Scientist: The target is a LuxR family transcriptional regulator: MASITLSIADDHPIVLHSIKLVVERQPLLQLRHVCDSGRELLSALTREPTDLVLTDLTMPAQGGSYDGLALLRAVRAAAPRSRVIVLTAQSNVAMLTKAMQLGALALVGKSDPAKEIIRACMHVYAGATHHLSPAMRKNMEDDRSAHTRDCNLTQKELDVVRLTAMGLSLSEIAMQYRRSVSTVASQKSTAMRKLGVHSTADLIRYATENGLA

The starting nanobody, numbered sequentially along its chain, is: QVQLVESGGGLVQAGDSLRLSCAASGRTFLLNVMAWFRQAPGKEREFVAAIDLYVDDTYYADSVRGRFTISKDNAKNTVNLRMNSLKSEDTAIYYCAAVRLIDDDRLSPPSEYDYWGQGTQVTVSS

Predicted complex (target, then binder):
């Protein structure tokens, strides 16, 4: 019986150790690469691609620019036959949705029980293309409910909320959308009023707790 | 190609216990879930219990929770259903079912399962 080969990447040694212990309990999975950075993961996959790749998207760059999705693109380019699973503490539904659009076949939350890593691996190998762990399913459901209930945010207002919660300043948002800073500020203020929040900190907390960011 | 064979059915009295077994053969290493369903005369096939073969989670219909226990034996490629405190309402043909890929919140519909056994009769007399 052929083994299912797996690469893992996370910049926290405790997380890597936990994954190793869980994977040892599933005899069909064979851990081939254990990586503590995206650079190490890409190097390993170039030498020897694996059936599955389990990676965090929020590993800090070492000596270069980094965003959470750039690693996913690079893994897909380096190992186009590998099936990618994302293990993340991230709850930002827009980023998670984009990761799936870029080819991640599963999302597993770091708050999920460790066995959900095994379930995701086995499901993806069996052909799943949109596997979500329980925490990720809850994030997606909560986000859909928040958008479809009486928030009444326009798309432009929602964009400003999401980008603010991701850490962009009003000036950065204005530049990205080619709007005036005063227009973005008005959109933010209107969104805050519709959501019933009274500060940027409360807006960010609201967006994070409700899966908008 | 997966084949499922049930055994262990029979006639028992209310309050008794019974153990059903389901032997799986063929290409079984990719099976995600094995489950038991039952069908009483004049009724639709209903979910009883399931076990996730990847992570060993177990699931039960409300009507059997606390009385029935599902387990697996990897060495024998079998799944067992221990049925305690049997009631006349438990009288049915019990079917073993298996599937290669299923979400853990969609275990109840029979249409989700790829492979089925022939069934074994359980009759609980009062």
């Amino acid at each position: 019986m052929a083994s299912i080969t797996l690469s893992i990447a996370d910049d926290h040694p405790i997380v890597l150790h936990s994954i190793k212990l869980v994977v040892e309990r599933q005899p069909l999975l064979q851990l081939r690469h254990v990586c503590d950075s995206g650079r190490e993961l890409l190097s390993a996959l170039t030498r020897e691609p694996t059936d599955l790749v389990l990676t965090d998207l929020t590993m800090p760059a070492q000596g270069g620019s980094y965003d959470g999705l750039a690693l996913l693109r690079a893994v897909r380019a380096a190992a186009p036959r590998s099936r990618v699973i994302v293990l993340t503490a991230q709850s930002n539904v827009a980023m998670l949705t984009k990761a799936m659009q870029l080819g991640a076949l599963a999302l597993v939350g770091k708050s999920d029980p460790a066995k959900e890593i095994i379930r995701a691996c086995m499901h993806v190998y069996a052909g799943a293309t949109h596997h979500l762990s329980p925490a990720m399913r809850k994030n997606m459901e909560d986000d859909r409910s928040a958008h479809t209930r009486d928030c009444n945010l326009t798309q432009k207002e929602l964009d400003v909320v999401r980008l603010t919660a991701m850490g962009l300043s009003l000036s950065e948002i204005a530049m990205q959308y080619r709007r005036s800073v005063s227009t973005v500020a008005s959109q933010k203020s209107t969104a805050m009023r519709k959501l019933g929040v009274h500060s940027t900190a409360d807006l960010i907390r609201y967006a994070t707790e409700n899966g908008l960011a | 190609q997966v084949q499922l064979v049930e055994s262990g059915g029979g006639l028992v009295q209310a309050g008794d216990s019974l153990r059903l077994s389901c032997a799986a053969s063929g290409r079984t290493f990719l099976l995600n879930v094995m489950a038991w369903f039952r069908q009483a005369p004049g009724k639709e096939r209903e979910f009883v219990a399931a076990i996730d073969l990847y992570v060993d989670d177990t699931y039960y219909a409300d009507s059997v929770r606390g009385r029935f226990t599902i387990s697996k034996d990897n060495a024998k490629n079998t799944v067992n259903l221990r049925m305690n405190s049997l009631k006349s309402e438990d009288t049915a043909i019990y079917y073993c079912a298996a599937v290669r890929l299923i979400d853990d919140d969609r275990l109840s519909p029979p249409s989700e399962y790829d492979y089925w056994g022939q069934g074994t009769q359980v009759t609980v007399s009062s």

Colleague: All structures and outcomes here are computed predictions, with no measurements behind them.

Scientist: The first trial is I to S at position 102, in CDR3, where the isoleucine grazes the target's H123. What happens?

Colleague: The modelled interaction gets weaker, and no reliable pose emerges. So light a contact hardly explains that; isoleucine may help shape the loop.

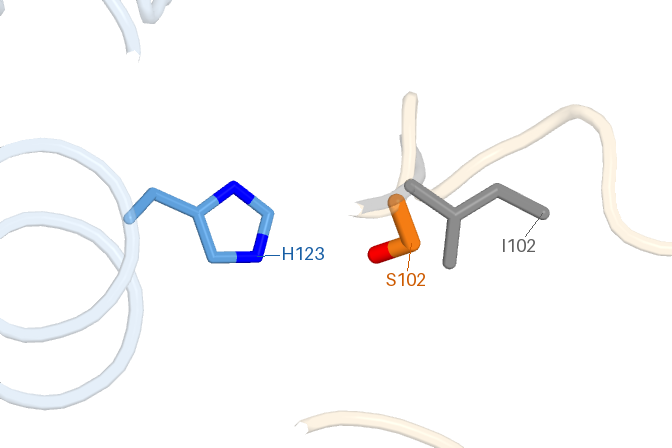
I to S at position 102, overlaid on the parent's pose near H123, with the old side chain gray, the new one orange and target residues blue. In every panel, a dashed line is a polar contact in that particular model; only those that persist from model to model count as bonds in the text.

Scientist: What about L to A at position 30 with D to Y at position 57? L30 in CDR1 brushes the target's Y125, and D57 in CDR2 forms salt bridges with its K115 and R119.

Colleague: Predicted affinity falls, leaving the pose uncertain. Losing the salt bridges is a plausible cause, but either replacement could contribute.

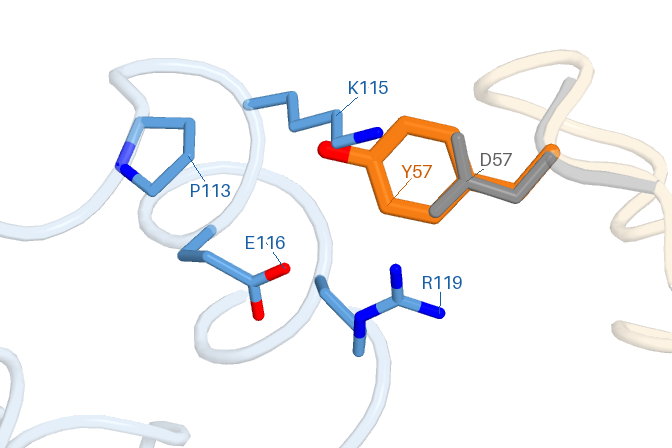
D to Y at position 57, overlaid on the parent's pose near the target's K115, E116 and R119.

Scientist: And at those same contacts, L to Y at position 30 with D to K at position 57?

Colleague: Predicted affinity falls sharply, with no dependable pose. Lysine would face two positive target residues and probably be repelled, though the tyrosine's share is unknown.

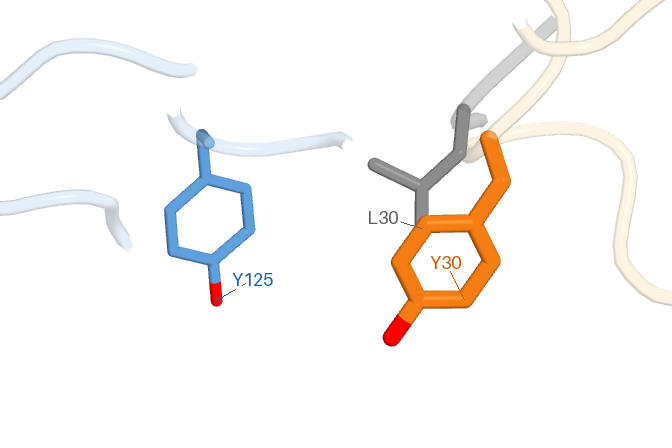
L to Y at position 30, overlaid on the parent's pose beside the target's Y125.

Scientist: Next is F to L at position 29, where the CDR1 ring rests against the target's M1.

Colleague: The modelled interaction weakens, and the binder's placement becomes unclear. That contact with the chain's tip offers little explanation.

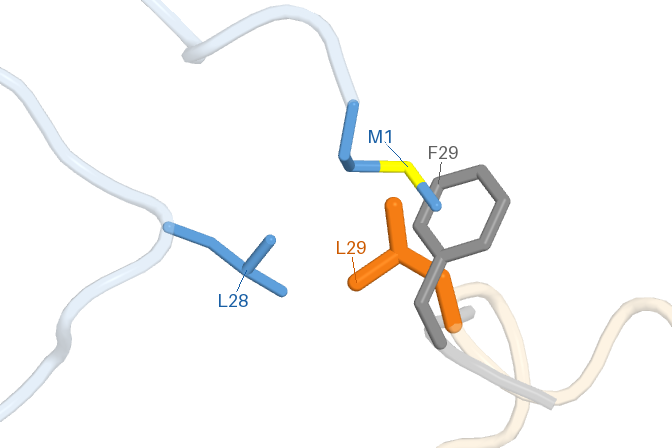
F to L at position 29, overlaid on the parent's pose near the target's M1 and L28.

Scientist: Now D to W at position 57 with L to N at position 101? D57 has its salt bridges, while L101 in CDR3 lies against the target's H123 and A128.

Colleague: The modelled interaction gets much weaker, without a trustworthy pose. Charge pairing and nonpolar packing are both altered, so neither can be singled out.

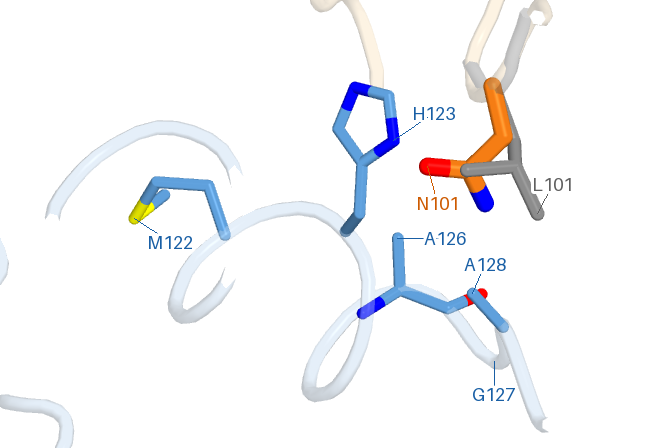
L to N at position 101, overlaid on the parent's pose near the target's H123, A126, G127 and A128.

Scientist: How about Y to S at position 54? This CDR2 tyrosine leans on the target's M122 and H123.

Colleague: Predicted affinity drops steeply, and no convincing pose remains. Serine is probably too small to cover that helix surface.

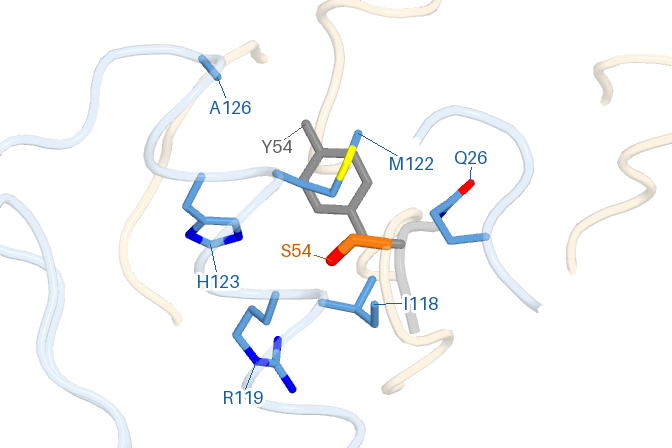
Y to S at position 54, with the target's I118, R119, M122 and H123.

Scientist: Then D to G at position 52, a CDR2 aspartate that pairs with the target's R119?

Colleague: There is a large fall in predicted affinity, and the pose is unresolved. Glycine offers R119 no side chain at all and may loosen the loop.

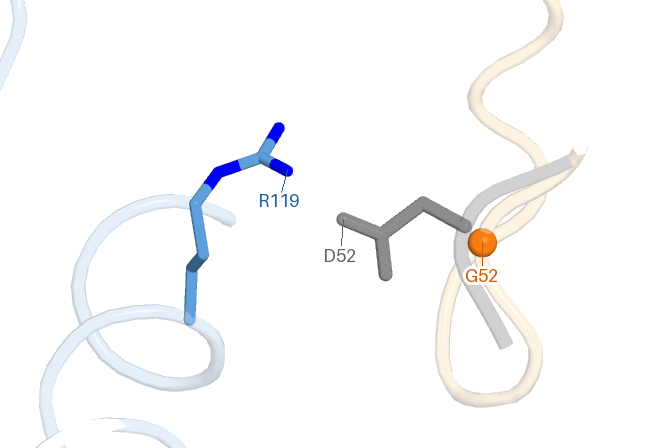
D to G at position 52, overlaid on the parent's pose beside the target's R119.

Scientist: What does Y to K at position 54 do, where the ring meets M122 and H123?

Colleague: It makes the modelled interaction far weaker, with no reliable placement. Lysine has length, but likely lacks the broad, uncharged face this patch favors.

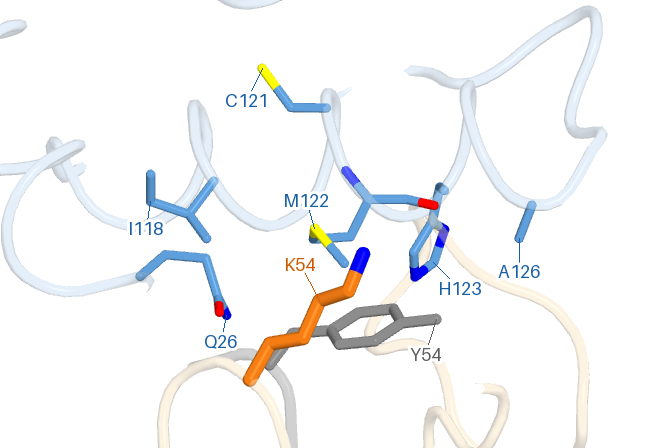
Y to K at position 54, overlaid on the parent's pose near the target's I118, M122 and H123.

Scientist: And D to Q at position 105, a CDR3 residue without a lasting target contact?

Colleague: Predicted affinity stays about level. Glutamine finds no steady partner either, although the pose shifts and neighboring contacts rearrange. The starting design remains the parent.

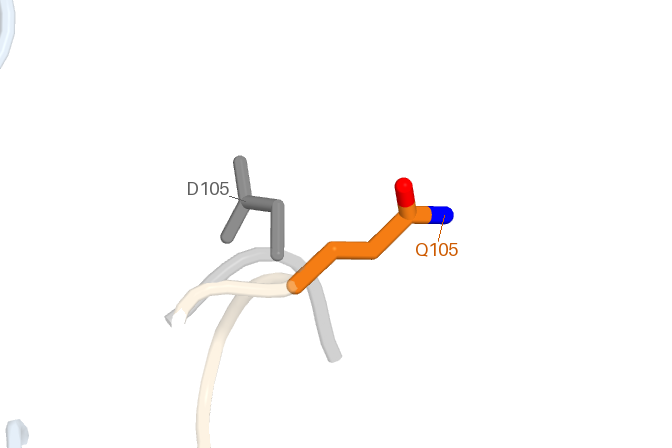
D to Q at position 105, with the old binder overlaid on the new pose and no target residue close enough to draw.

Scientist: Next comes L to F at position 101, against the target's H123 and A128.

Colleague: The modelled interaction gets stronger, making this the new parent. F101 keeps both contacts and adds the target's A126 and G127, so fuller coverage of the helix end probably helps. The binder's N32 also moves its hydrogen bond from H123 to the M122 backbone and nestles against both, while Y54 leaves H123.

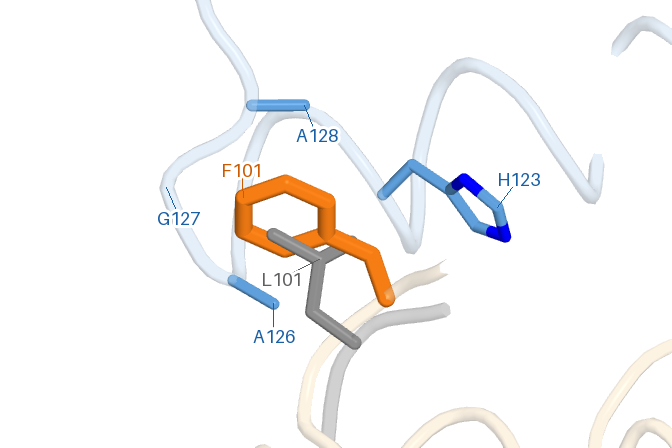
L to F at position 101, with the target's H123, A126, G127 and A128.

Scientist: What about D to Y at position 104? That CDR3 aspartate forms a salt bridge with the target's R137.

Colleague: Predicted affinity rises, and the replacement is kept. Y104 hydrogen-bonds to the target's R119 and lies against R119 and H123. A ring with a polar tip can supply both kinds of contact, apparently outweighing the lost bridge.

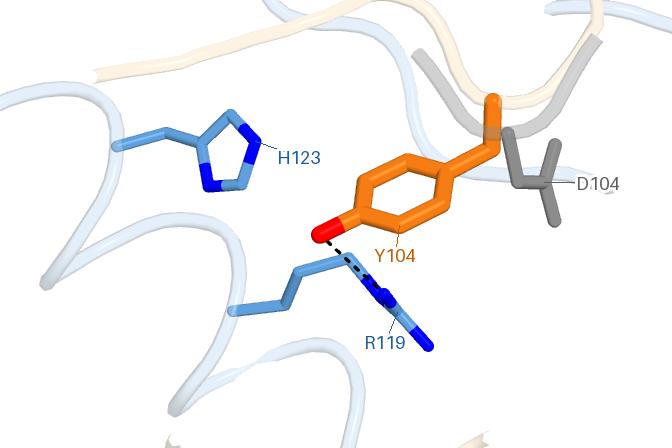
D to Y at position 104 near the target's R119 and H123, with the old binder overlaid on the new pose.

Scientist: Then R to P at position 106, where the CDR3 arginine touches the target's T154?

Colleague: The modelled interaction gets weaker, so the parent stands. Proline makes no steady contact, and the binder's Y104 loses its R119 hydrogen bond and H123 packing while gaining contact with R137. Proline's rigid backbone may redirect the loop.

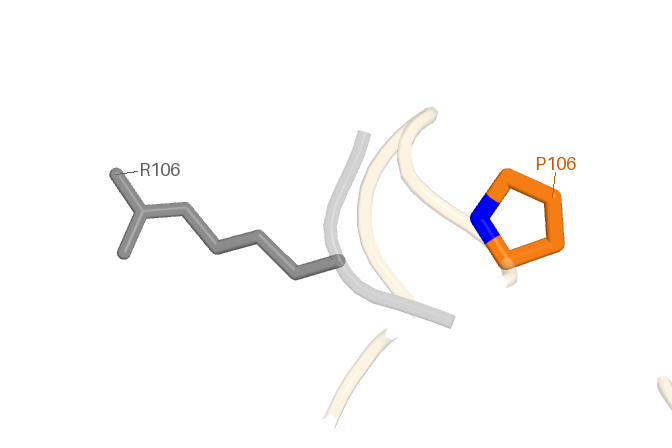
R to P at position 106, with the old binder overlaid on the new pose and no target residue within drawing range.

Scientist: How does D to W at position 52 fare, given the aspartate's salt bridge with R119?

Colleague: Up goes predicted affinity, and this becomes the parent. W52 packs against the target's R119 and H123, while Y104 gives up H123. Aromatic faces suit arginine and histidine; considering glycine's result, contact surface seems to matter more here than charge.

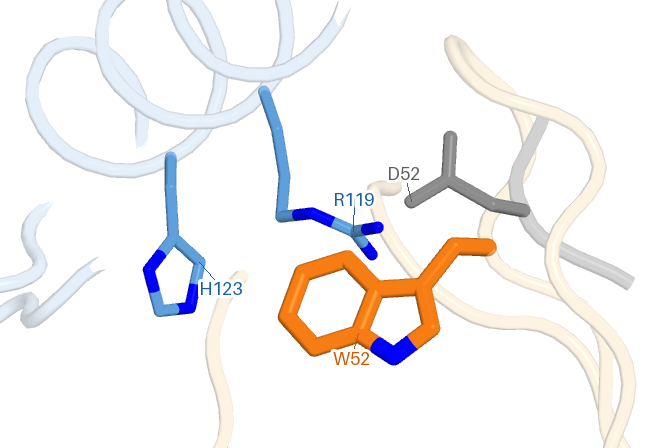
D to W at position 52, with the target's R119 and H123.

Scientist: Now D to S at position 57? The aspartate bridges the target's K115 and R119, but also sits near its negative E116.

Colleague: Predicted affinity falls a long way, and no dependable pose is left. With only this position changed, the salt bridges appear to be worth much more than any relief from E116 repulsion.

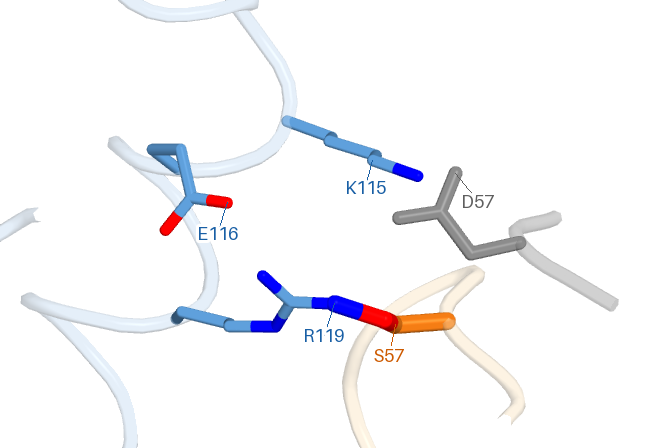
D to S at position 57, with the target's K115, E116 and R119.

Scientist: What about F to T at position 29 with F to T at position 101? F29 now touches the target's A2, and F101 covers H123, A126, G127 and A128.

Colleague: Together they strengthen the modelled interaction, and both are carried forward. T29 just grazes the target's M122, T101 retains the ring's partners, and the binder's L30 gains A126. Smaller side chains may let the loops settle closer, though this trial cannot divide the credit.

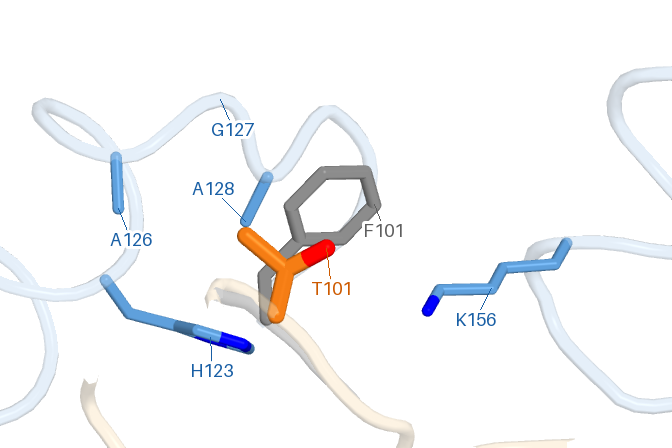
F to T at position 101 near the target's H123, A126, G127 and A128, with the old binder overlaid on the new pose.

Scientist: And T to F at position 101 alone, on that same H123 and A126 to A128 patch?

Colleague: Predicted affinity falls. The ring touches the same residues, but the binder loses L30's packing on A126, I102's backbone hydrogen bond to H123 and D105's salt bridge with R137. Its D103 and Y104 engage R137 instead. With T29 present, threonine is preferred, probably because it covers the patch without displacing neighboring contacts.

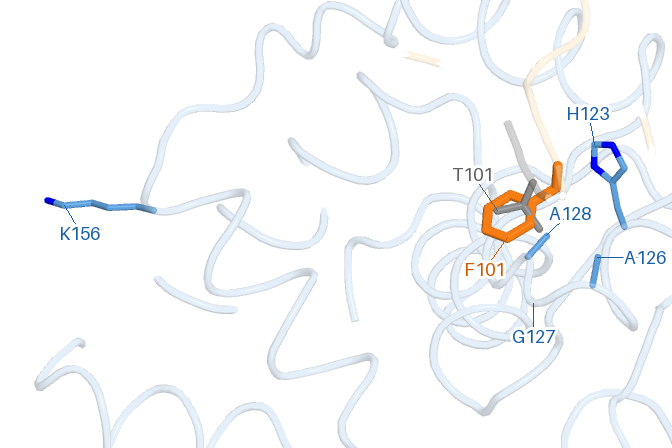
T to F at position 101, with the target's H123, A126, G127 and A128.

Scientist: Which design is best overall?

Colleague: The one carrying T29, W52, T101 and Y104, with a confidently modelled interface and predicted affinity far above the start: QVQLVESGGGLVQAGDSLRLSCAASGRTTLLNVMAWFRQAPGKEREFVAAIWLYVDDTYYADSVRGRFTISKDNAKNTVNLRMNSLKSEDTAIYYCAAVRTIDYDRLSPPSEYDYWGQGTQVTVSS

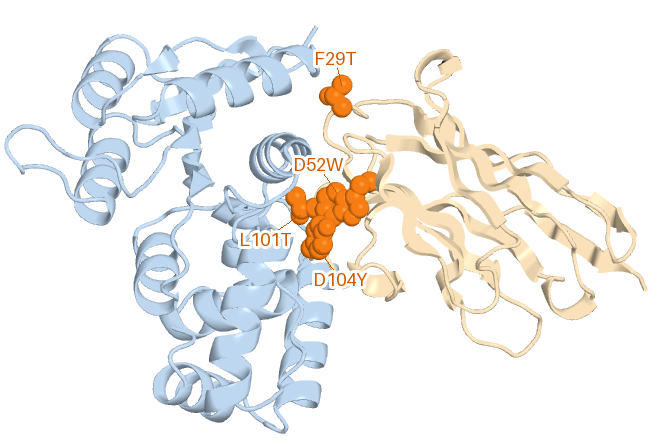
The final complex, with the target pale blue, the binder pale orange and side chains differing from the start as orange spheres.

Scientist: So what does this target want from a binder?

Colleague: The predictions favor covering its helix from K115 to A126 and the loop just beyond. On the binder, that means an acidic D57 facing K115 and R119, with nonpolar V55 against I118. Aromatic side chains suit positions 52, 54 and 104: W52 on R119 and H123, Y54 on M122 and L28, and Y104 on R119 and P134.

Alongside T29, they favor compact T101 at the helix end, with L30 on Y125 and A126. N32 and R100 hydrogen-bond to the target's backbone, I102's backbone bonds to H123, and D105 pairs with R137, though Q105 is tolerated in the starting design.

They disfavor removing the charge at 57, serine or lysine at 54, glycine at 52, leucine at 29, serine at 102 and proline at 106. Salt bridges deserve individual judgment: the one position that seems to need its acid is 57, while 52 and 104 do better in the models with rings.